The target is a bacterial pyridoxamine 5'-phosphate oxidase N-terminal domain-containing protein: MANQRAQVVMTDDEIKQFLQDGRTATLATNGPNGFPHQVAMWYGFVDGQLCFETKIKSQKAVNLLRDPKLSISVEAGESYDQLRGVAIDGTARIVYPDGPEYWPAAISVFERYQAPYTEEMKPAVEFMMTKRVVVVVEPHRIRSWDHRKLT

The starting binder is a nanobody: AVQLQASGGGFVQPGGSLRLSCAASGFTFRFTLMGWFRQAPGKEREFVSYISGNGGTTYYEDSVKGRFTISRDNSKNTVYLQMNSLRAEDTATYYCAADGADTPFPDEDDFDYWGQGTQVTVSS

The predicted pose of the binder on its target:
């Protein structure tokens, strides 16, 4: 009999679409004093990789500079037959303002939560990115579930 | 340059009301999350409320929920805090602050731009 966990696993295209449709991720980093640190984050994409922006001095950025291991999850659904999600174990790659991914990532986040980007909005994106870095998530393991696949 | 000018503080009796205003300039106001914080003498600055750039999402610290209302007028680049049913423990300097990134749960360190504050004193 087929593994029920395998029955609910998303394809790569389904994972991509699910993350595109999602709004809020939970980010976990290795916090001080042995406790995990969790925050809700909005996110974007650069070259198909999940990314977010954060202040370089934030607790999440400090944690990732010390230890780049992270976990990120996005989920949806309230009833059992509608539950779905993606969980990523990975590492942070920090992108500073002079890196080639910095502004494309910032624009992706801006567009997902504010408005379609136009050149007139460049000062708004620059303001959003004051004292900030981009984090690109390098995935090591991706898990997914979509209970709508259960007949 | 970013400027935040908070006003509307004063002396009020317990149970009274005040409306704080924060006029903003030097950035694209309508895309910017705005917040109110307060600091009582001898205490750490604490979060009071925030409002998303389009006004669609608001959040309140539990002790002010139901009594305070944050709002904004993007045509005037101004954020407001309507404070009702004021109590002695609401006595503080109130600061408006700006953060460029909207997030469902900003960290208290996310706000980089701060006004000078306006004093609210609630006493009988």
């Amino acid at each position: 009999m087929a593994n029920q966990r395998a029955q609910v696993v998303m394809t790569d295209d389904e994972i991509k679409q699910f993350l595109q449709d999602g709004r809020t991720a939970t980010l976990a980093t290795n916090g001080p004093n042995g406790f995990p640190h969790q925050v809700a984050m909005w996110y974007g994409f650069v070259d198909g990789q999940l990314c977010f922006e954060t202040k370089i001095k934030s607790q999440k950025a400090v944690n990732l500079l010390r230890d780049p291991k992270l976990s990120i999850s996005v989920e949806a659904g309230e009833s059992y037959d509608q539950l779905r999600g993606v969980a990523i174990d990975g590492t942070a790659r920090i992108v500073y303002p002079d890196g080639p991914e910095y502004w494309p990532a910032a624009i992706s986040v801006f567009e997902r939560y504010q408005a379609p980007y136009t050149e007139e909005m460049k000062p708004a994106v620059e303001f959003m990115m004051t004292k900030r870095v981009v984090v690109v998530v390098e995935p090591h393991r991706i898990r997914s579930w979509d209970h709508r696949k259960l007949t | 340059a970013v400027q935040l000018q908070a006003s509307g503080g004063g002396f009020v009796q317990p149970g009274g009301s005040l409306r704080l205003s924060c006029a903003a300039s030097g950035f694209t106001f309508r895309f910017t999350l705005m917040g109110w914080f307060r600091q009582a003498p001898g205490k750490e600055r604490e979060f009071v409320s925030y409002i998303s750039g389009n006004g669609g999402t608001t959040y309140y610290e539990d002790s002010v929920k139901g009594r305070f209302t944050i709002s904004r007028d993007n045509s005037k680049n101004t954020v407001y805090l309507q404070m009702n049913s004021l109590r002695a423990e609401d006595t503080a300097t109130y600061y408006c602050a700006a953060d460029g990134a909207d997030t469902p749960f900003p960290d208290e360190d996310d706000f980089d731009y701060w006004g000078q504050g306006t004093q609210v004193t609630v006493s009988s």

Residues are numbered sequentially along each chain, not by an antibody scheme. All structures and binding effects here are computed, not measured.

The site combines a largely hydrophobic helical patch, including the target's Phe110, Ala124, Phe127 and Met128, with a stretch from Val39 to Trp42 and two positive side chains, Lys55 and Arg132. At the start, the binder's Val2, Phe27, Thr32 and Tyr113 gather around target Phe127, while its Phe31 lies across the helical patch. In the binder's CDR3 loop, Asp99 and Asp112 meet the positive residues, and Pro104 rests on target Ala40 and Trp42. Each mutant is compared with the baseline, the best design so far.

## Mutant 1: positions 102 and 112

Changing aspartate 102 to glycine and aspartate 112 to asparagine is predicted to be neutral, so the baseline stays. Position 112 gives up salt bridges to target Lys55 and Arg132 but hydrogen bonds to the Thr130 backbone. Gly102 adds backbone hydrogen bonds to target Trp42 and Glu53, which may help offset the lost charge pairing.

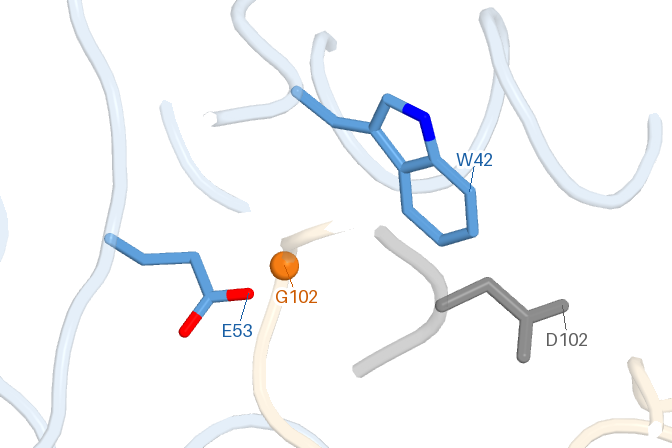
Aspartate 102 to glycine near target Trp42 and Glu53, with the old binder overlaid on the new pose, the old residue gray, the new orange and the target's blue. Dashes in these pictures mark polar contacts in a single prediction; the description keeps to bonds found in a majority of the models.

## Mutant 2: positions 27 and 99

With phenylalanine 27 to aspartate and aspartate 99 to glutamine, predicted binding is reduced. The mutant has no reliable placement, but the old contacts suggest two costs: an aromatic ring against target Phe127 becomes a charge, and the salt bridge to target Arg132 loses its acid.

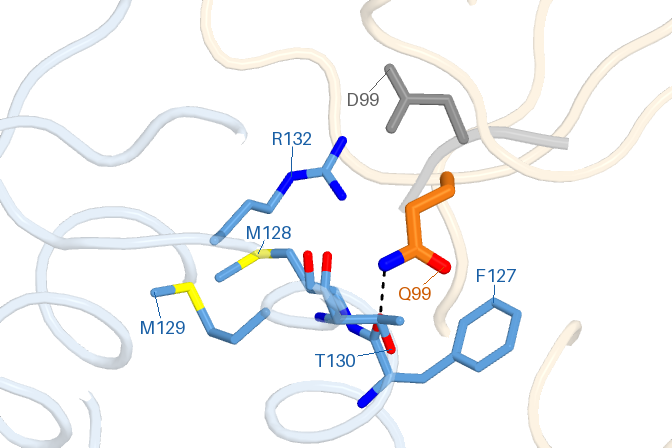
Aspartate 99 to glutamine, with target Phe127, Thr130 and Arg132.

## Mutant 3: positions 111 and 112

Phenylalanine 111 to glutamate with aspartate 112 to tyrosine is predicted to be severely damaging, and the binding geometry becomes uncertain. The binder's Phe111 only grazes target Lys55, whereas Asp112 pairs with both Lys55 and Arg132. A bulky, neutral tyrosine probably suits that spot poorly, though either substitution could be responsible.

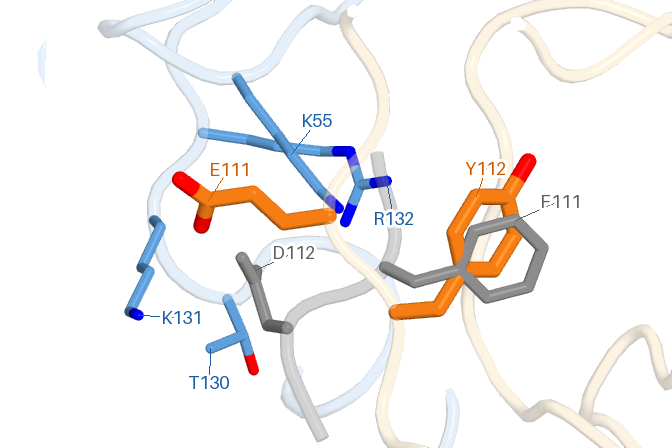
Aspartate 112 to tyrosine and phenylalanine 111 to glutamate, with target Lys55 and Arg132.

## Mutant 4: positions 104, 112 and 113

Proline 104 to threonine, aspartate 112 to tryptophan and tyrosine 113 to methionine are together computed to be highly unfavorable. No dependable pose emerges. The original residues engage three parts of the target (Ala40 and Trp42, the positive pair, and Phe127), so several anchors may be lost at once.

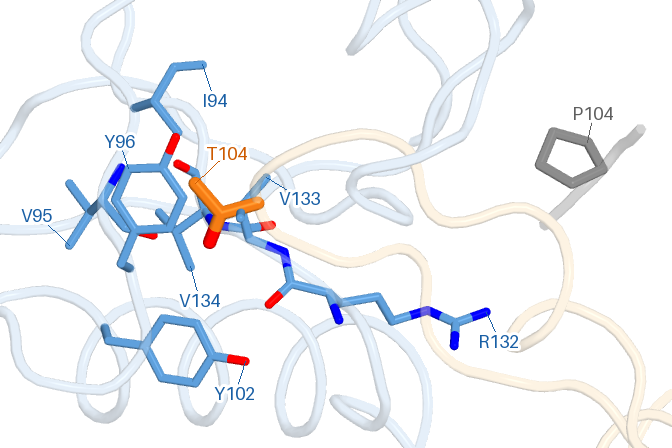
Proline 104 to threonine, overlaid on the earlier design's pose, with target residues including Tyr96 and Arg132.

## Mutant 5: positions 32, 102 and 105

Combining threonine 32 to alanine, aspartate 102 to asparagine and phenylalanine 105 to glutamate is predicted to be beneficial. Ala32 keeps the contact with target Phe127. Where Asp102 merely brushes target Trp42, Asn102 lies against Val109 and Met128 and hydrogen bonds to Gln114; a neutral amide may suit those greasy neighbors better than a charge. Glu105, replacing a ring with no stable partner, touches target Val39 and hydrogen bonds to the Ala40 backbone. The three share the credit and enter the baseline.

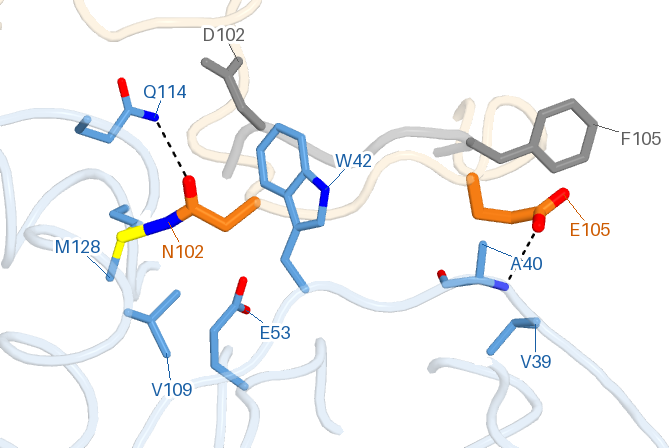
Aspartate 102 to asparagine and phenylalanine 105 to glutamate, with target Val39, Ala40, Val109, Gln114 and Met128.

## Mutant 6: positions 32, 99 and 103

After changing alanine 32 to threonine, aspartate 99 to asparagine and threonine 103 to isoleucine, the modelled interaction gets weaker. Asn99 makes hydrogen bonds in place of salt bridges to target Lys55 and Arg132. Ile103 trades a hydrogen bond to the target's Ala40 backbone for nonpolar contact, while Thr32 still meets target Phe127. The new contacts apparently do not repay the lost ones.

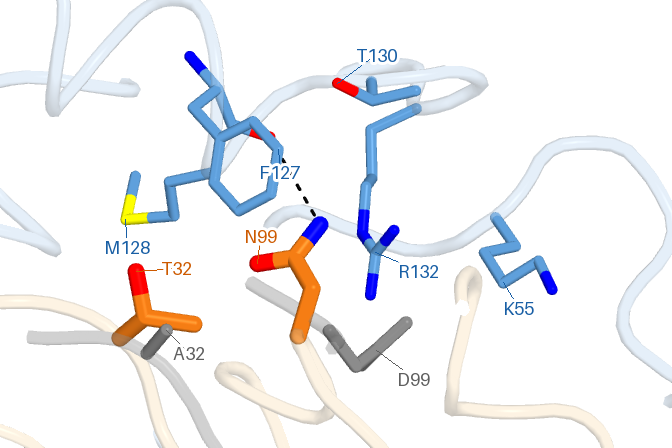
Aspartate 99 to asparagine and alanine 32 to threonine, with target Lys55, Phe127 and Arg132.

## Mutant 7: positions 110 and 111

Aspartate 110 to glutamate plus phenylalanine 111 to tyrosine is predicted to be deleterious. The longer Glu110 forms a salt bridge with target Arg132 but drops a backbone hydrogen bond to Lys55, and position 111 stays peripheral. The binder's Glu105 also lets go of target Val39 and Ala40, suggesting a costly shift in the loop.

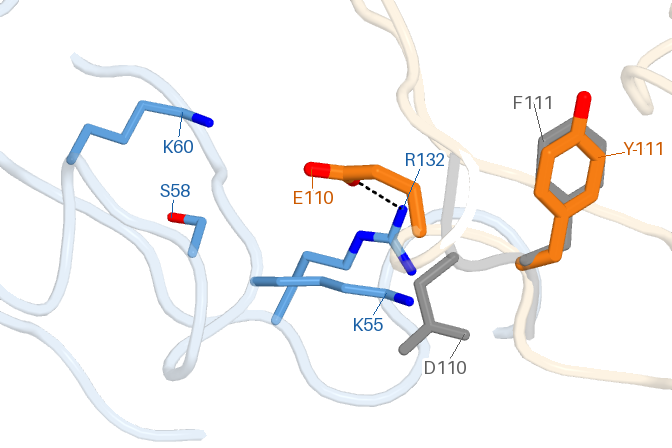
Aspartate 110 to glutamate and phenylalanine 111 to tyrosine, with target Lys55 and Arg132.

## Mutant 8: positions 27, 28 and 100

This mutant takes phenylalanine 27 to leucine, threonine 28 to arginine and glycine 100 to serine, and predicted binding is reduced. Leu27 still touches target Phe127, and Arg28 contacts target Pro123 instead of Ala124. Ser100 even gains hydrogen bonds to target Phe127, Met128 and Arg132, so the contacts do not readily explain the decline.

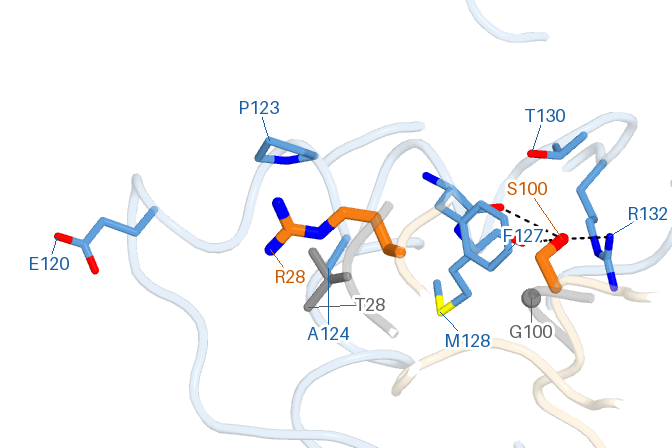
Glycine 100 to serine and threonine 28 to arginine, with target Pro123, Phe127, Met128 and Arg132.

## Mutant 9: positions 111 and 113

With phenylalanine 111 to glutamate and tyrosine 113 to leucine, the modelled interaction gets much weaker, leaving no trustworthy pose. Leucine may be a poor stand-in for the broad ring against target Phe127 and Thr130. A charge at 111 could also unsettle the binder's own loop.

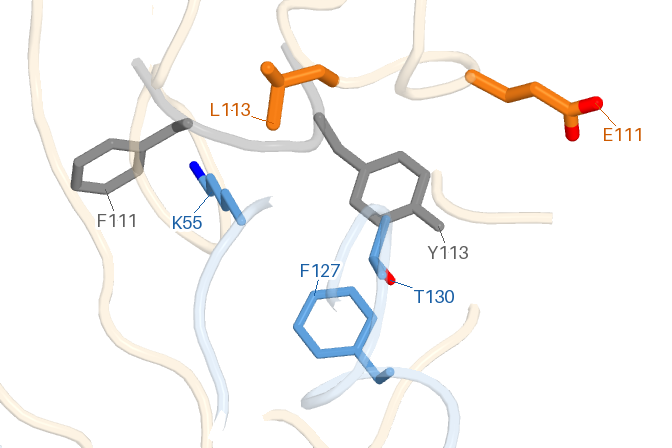
Tyrosine 113 to leucine and phenylalanine 111 to glutamate, overlaid on the earlier pose, with target Lys55, Phe127 and Thr130.

## Mutant 10: positions 31, 99 and 102

Phenylalanine 31 to lysine, aspartate 99 to glutamine and asparagine 102 to serine are predicted to be strongly deleterious as a set. The new contacts cannot be assigned with confidence. In the baseline, Phe31 nestles among target Phe110, Gln114, Ala115, Met121 and Ala124, probably an inhospitable place for lysine. Gln99 also lacks the charge that pairs with target Lys55 and Arg132.

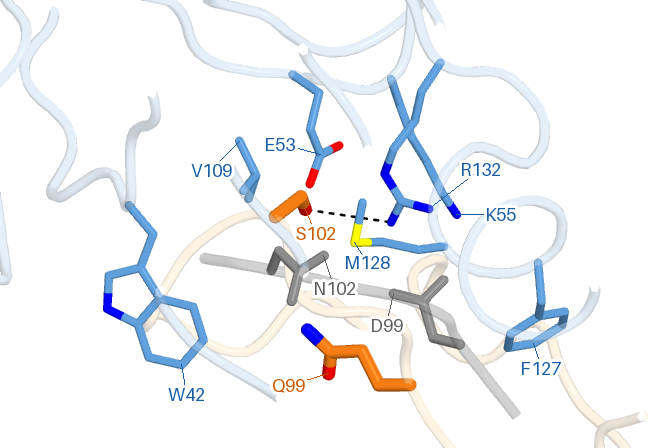
Asparagine 102 to serine and aspartate 99 to glutamine, with target Lys55, Val109, Met128 and Arg132.

## Mutant 11: positions 54 and 101

Asparagine 54 to aspartate with alanine 101 to tyrosine is predicted to be advantageous. Ala101 scarcely reaches target Arg132, but Tyr101 rests against target Trp42 and makes a backbone hydrogen bond to Gln114. Position 54 has no lasting target contact either way, so the tyrosine is the likelier contributor, though it is not tested alone. Both substitutions carry forward.

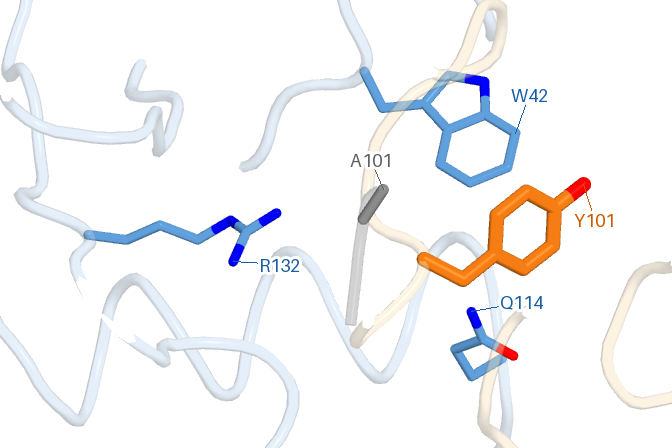
Alanine 101 to tyrosine, with target Trp42, Gln114 and Arg132.

## Mutant 12: positions 98 and 112

Changing alanine 98 to isoleucine and aspartate 112 to tyrosine is computed to be very unfavorable, with no clear binding geometry. In this baseline Asp112 pairs with target Lys55 and Lys131, which tyrosine cannot do by charge. Isoleucine may also crowd a position where alanine just skims target Phe127.

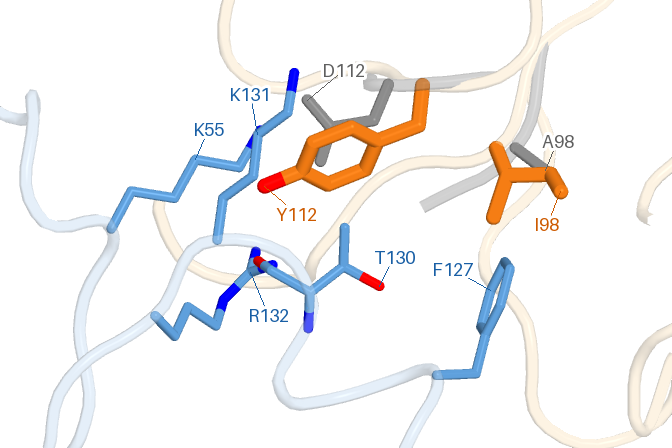
Aspartate 112 to tyrosine and alanine 98 to isoleucine, overlaid on the earlier pose, with target Lys55, Phe127 and Lys131.

## Mutant 13: positions 110 and 113

With aspartate 110 to histidine and tyrosine 113 to isoleucine, predicted binding is sharply reduced. His110 preserves the backbone hydrogen bond to target Lys55. Ile113 still meets target Phe127 but loses both packing and a hydrogen bond with Thr130. Despite some new packing, the binder's Tyr101 and Asn102 lose hydrogen bonds and its Ala32 leaves target Phe127, so the disturbance seems to spread.

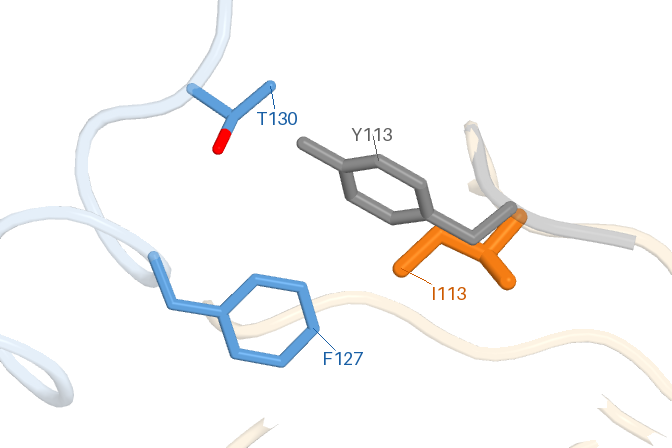
Tyrosine 113 to isoleucine, with target Phe127 and Thr130.

## Mutant 14: positions 104 and 111

Proline 104 to alanine alongside phenylalanine 111 to methionine is predicted to be damaging. Pro104 fits against target Ala40, Met41 and Trp42, whereas alanine finds no consistent partner, and Met111 remains marginal. Hydrogen bonds to target Gln114 and Glu53 also disappear, perhaps because the rigid proline helps shape the loop.

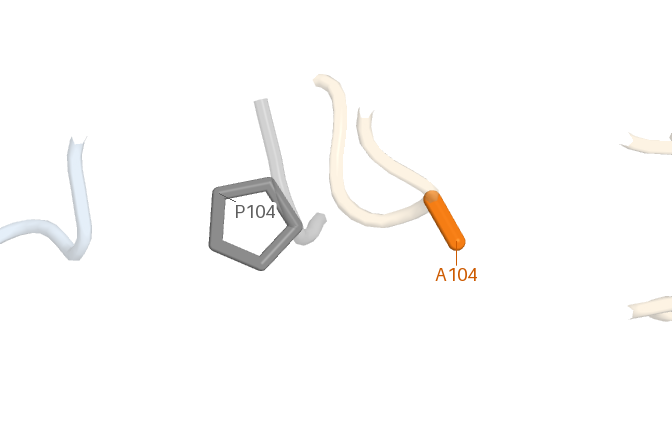
Proline 104 to alanine, with the old binder overlaid on the new pose and no target residue near enough to draw.

## Mutant 15: positions 99 and 103

On changing aspartate 99 to arginine and threonine 103 to proline, the modelled interaction gets weaker. Arg99 finds a salt bridge to target Glu53, but it puts a positive charge beside Arg132, where aspartate offers a negative one. Repulsion may outweigh the gain. Pro103 also loses the threonine's faint contact with target Ala40 and Trp42.

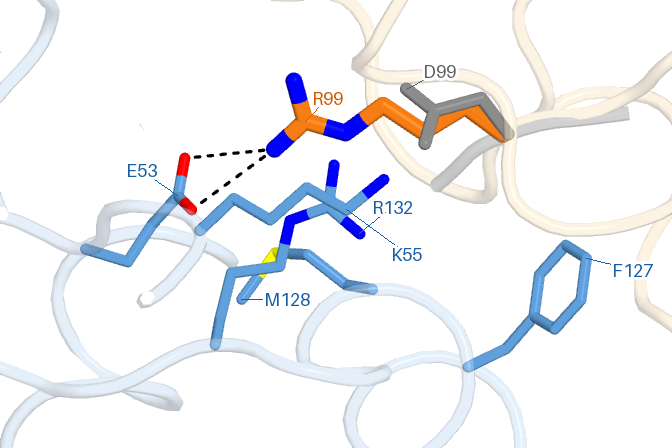
Aspartate 99 to arginine, with target Glu53, Lys55 and Arg132.

## Mutant 16: positions 31 and 99

Phenylalanine 31 to tyrosine with aspartate 99 to arginine is predicted to be highly deleterious. Arg99 again replaces a salt bridge with a like charge near target Arg132, now without the Glu53 pairing. Tyr31 loses contact with target Ala115 and Met121, suggesting that even an added hydroxyl fits this patch poorly.

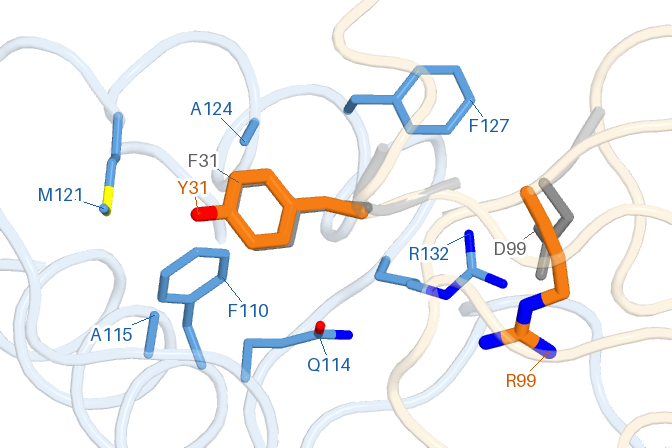
Phenylalanine 31 to tyrosine and aspartate 99 to arginine, with target Phe110, Ala115, Met121 and Arg132.

## Mutant 17: positions 53 and 108

With glycine 53 to asparagine and glutamate 108 to arginine, predicted binding is improved. Neither original residue holds a steady target contact. The binder's Asn53 now hydrogen bonds to target Gln114, as does the backbone of its Phe31, while Arg108 stays unengaged. The bonds to Gln114 plausibly explain the gain, though an indirect effect of the charge reversal is possible. Both substitutions are kept.

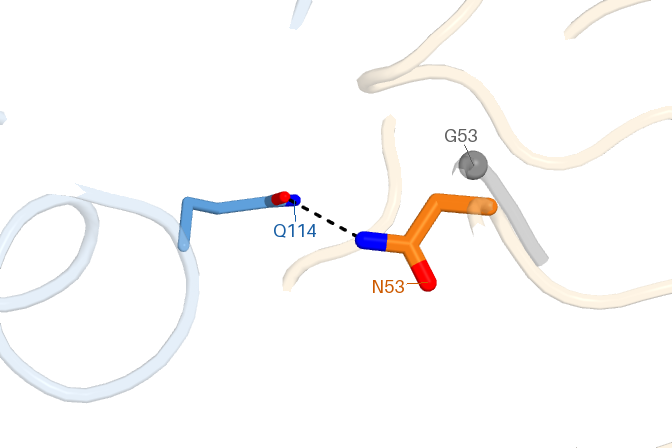
Glycine 53 to asparagine, with target Gln114.

## What this target wants

The best design is mutant 17, which also carries the substitutions of mutants 5 and 11: AVQLQASGGGFVQPGGSLRLSCAASGFTFRFALMGWFRQAPGKEREFVSYISNDGGTTYYEDSVKGRFTISRDNSKNTVYLQMNSLRAEDTATYYCAADGYNTPEPDRDDFDYWGQGTQVTVSS

Its predicted binding is greatly improved over the start, and its interface is modelled with confidence.

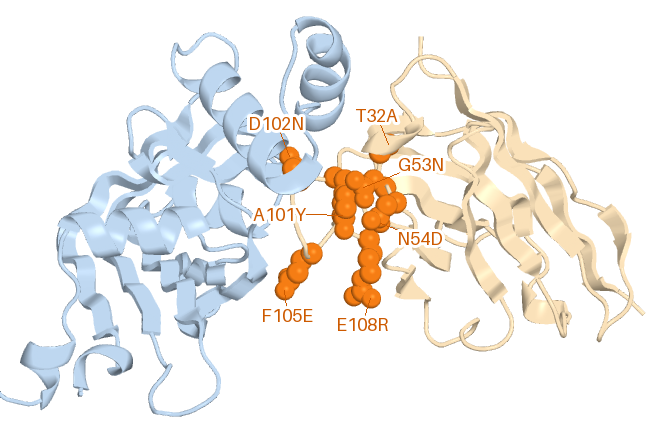
The final complex, with the target pale blue, the binder pale orange and side chains that differ from the start as orange spheres.

The predictions favor aromatic side chains on the helical patch: binder Phe31 against target Phe110 and its neighbors, and binder Phe27 and Tyr113 against target Phe127. They also favor aspartates at binder positions 99 and 112, facing target Lys55 and Arg132, and proline at 104 against target Ala40 through Trp42.

Around that core, the favored binder places tyrosine at 101 against target Trp42, a neutral amide at 102 by target Glu53 and Met128, glutamate at 105 toward the target's Ala40 backbone, and asparagine at 53 toward target Gln114.

The predictions argue against neutral or positive residues at binder position 99, bulky aromatics at 112, nonaromatic residues at 27 or 113, and added polarity at 31. Asparagine at 112 is tolerated in one combination, so that charge may be replaceable. Every mutant altering binder Phe111 fares worse despite its minimal target contact. Since substitutions always come in groups, these preferences are inferences, but together they favor preserving the aromatic and acidic anchors while adding contacts from loop positions that do little.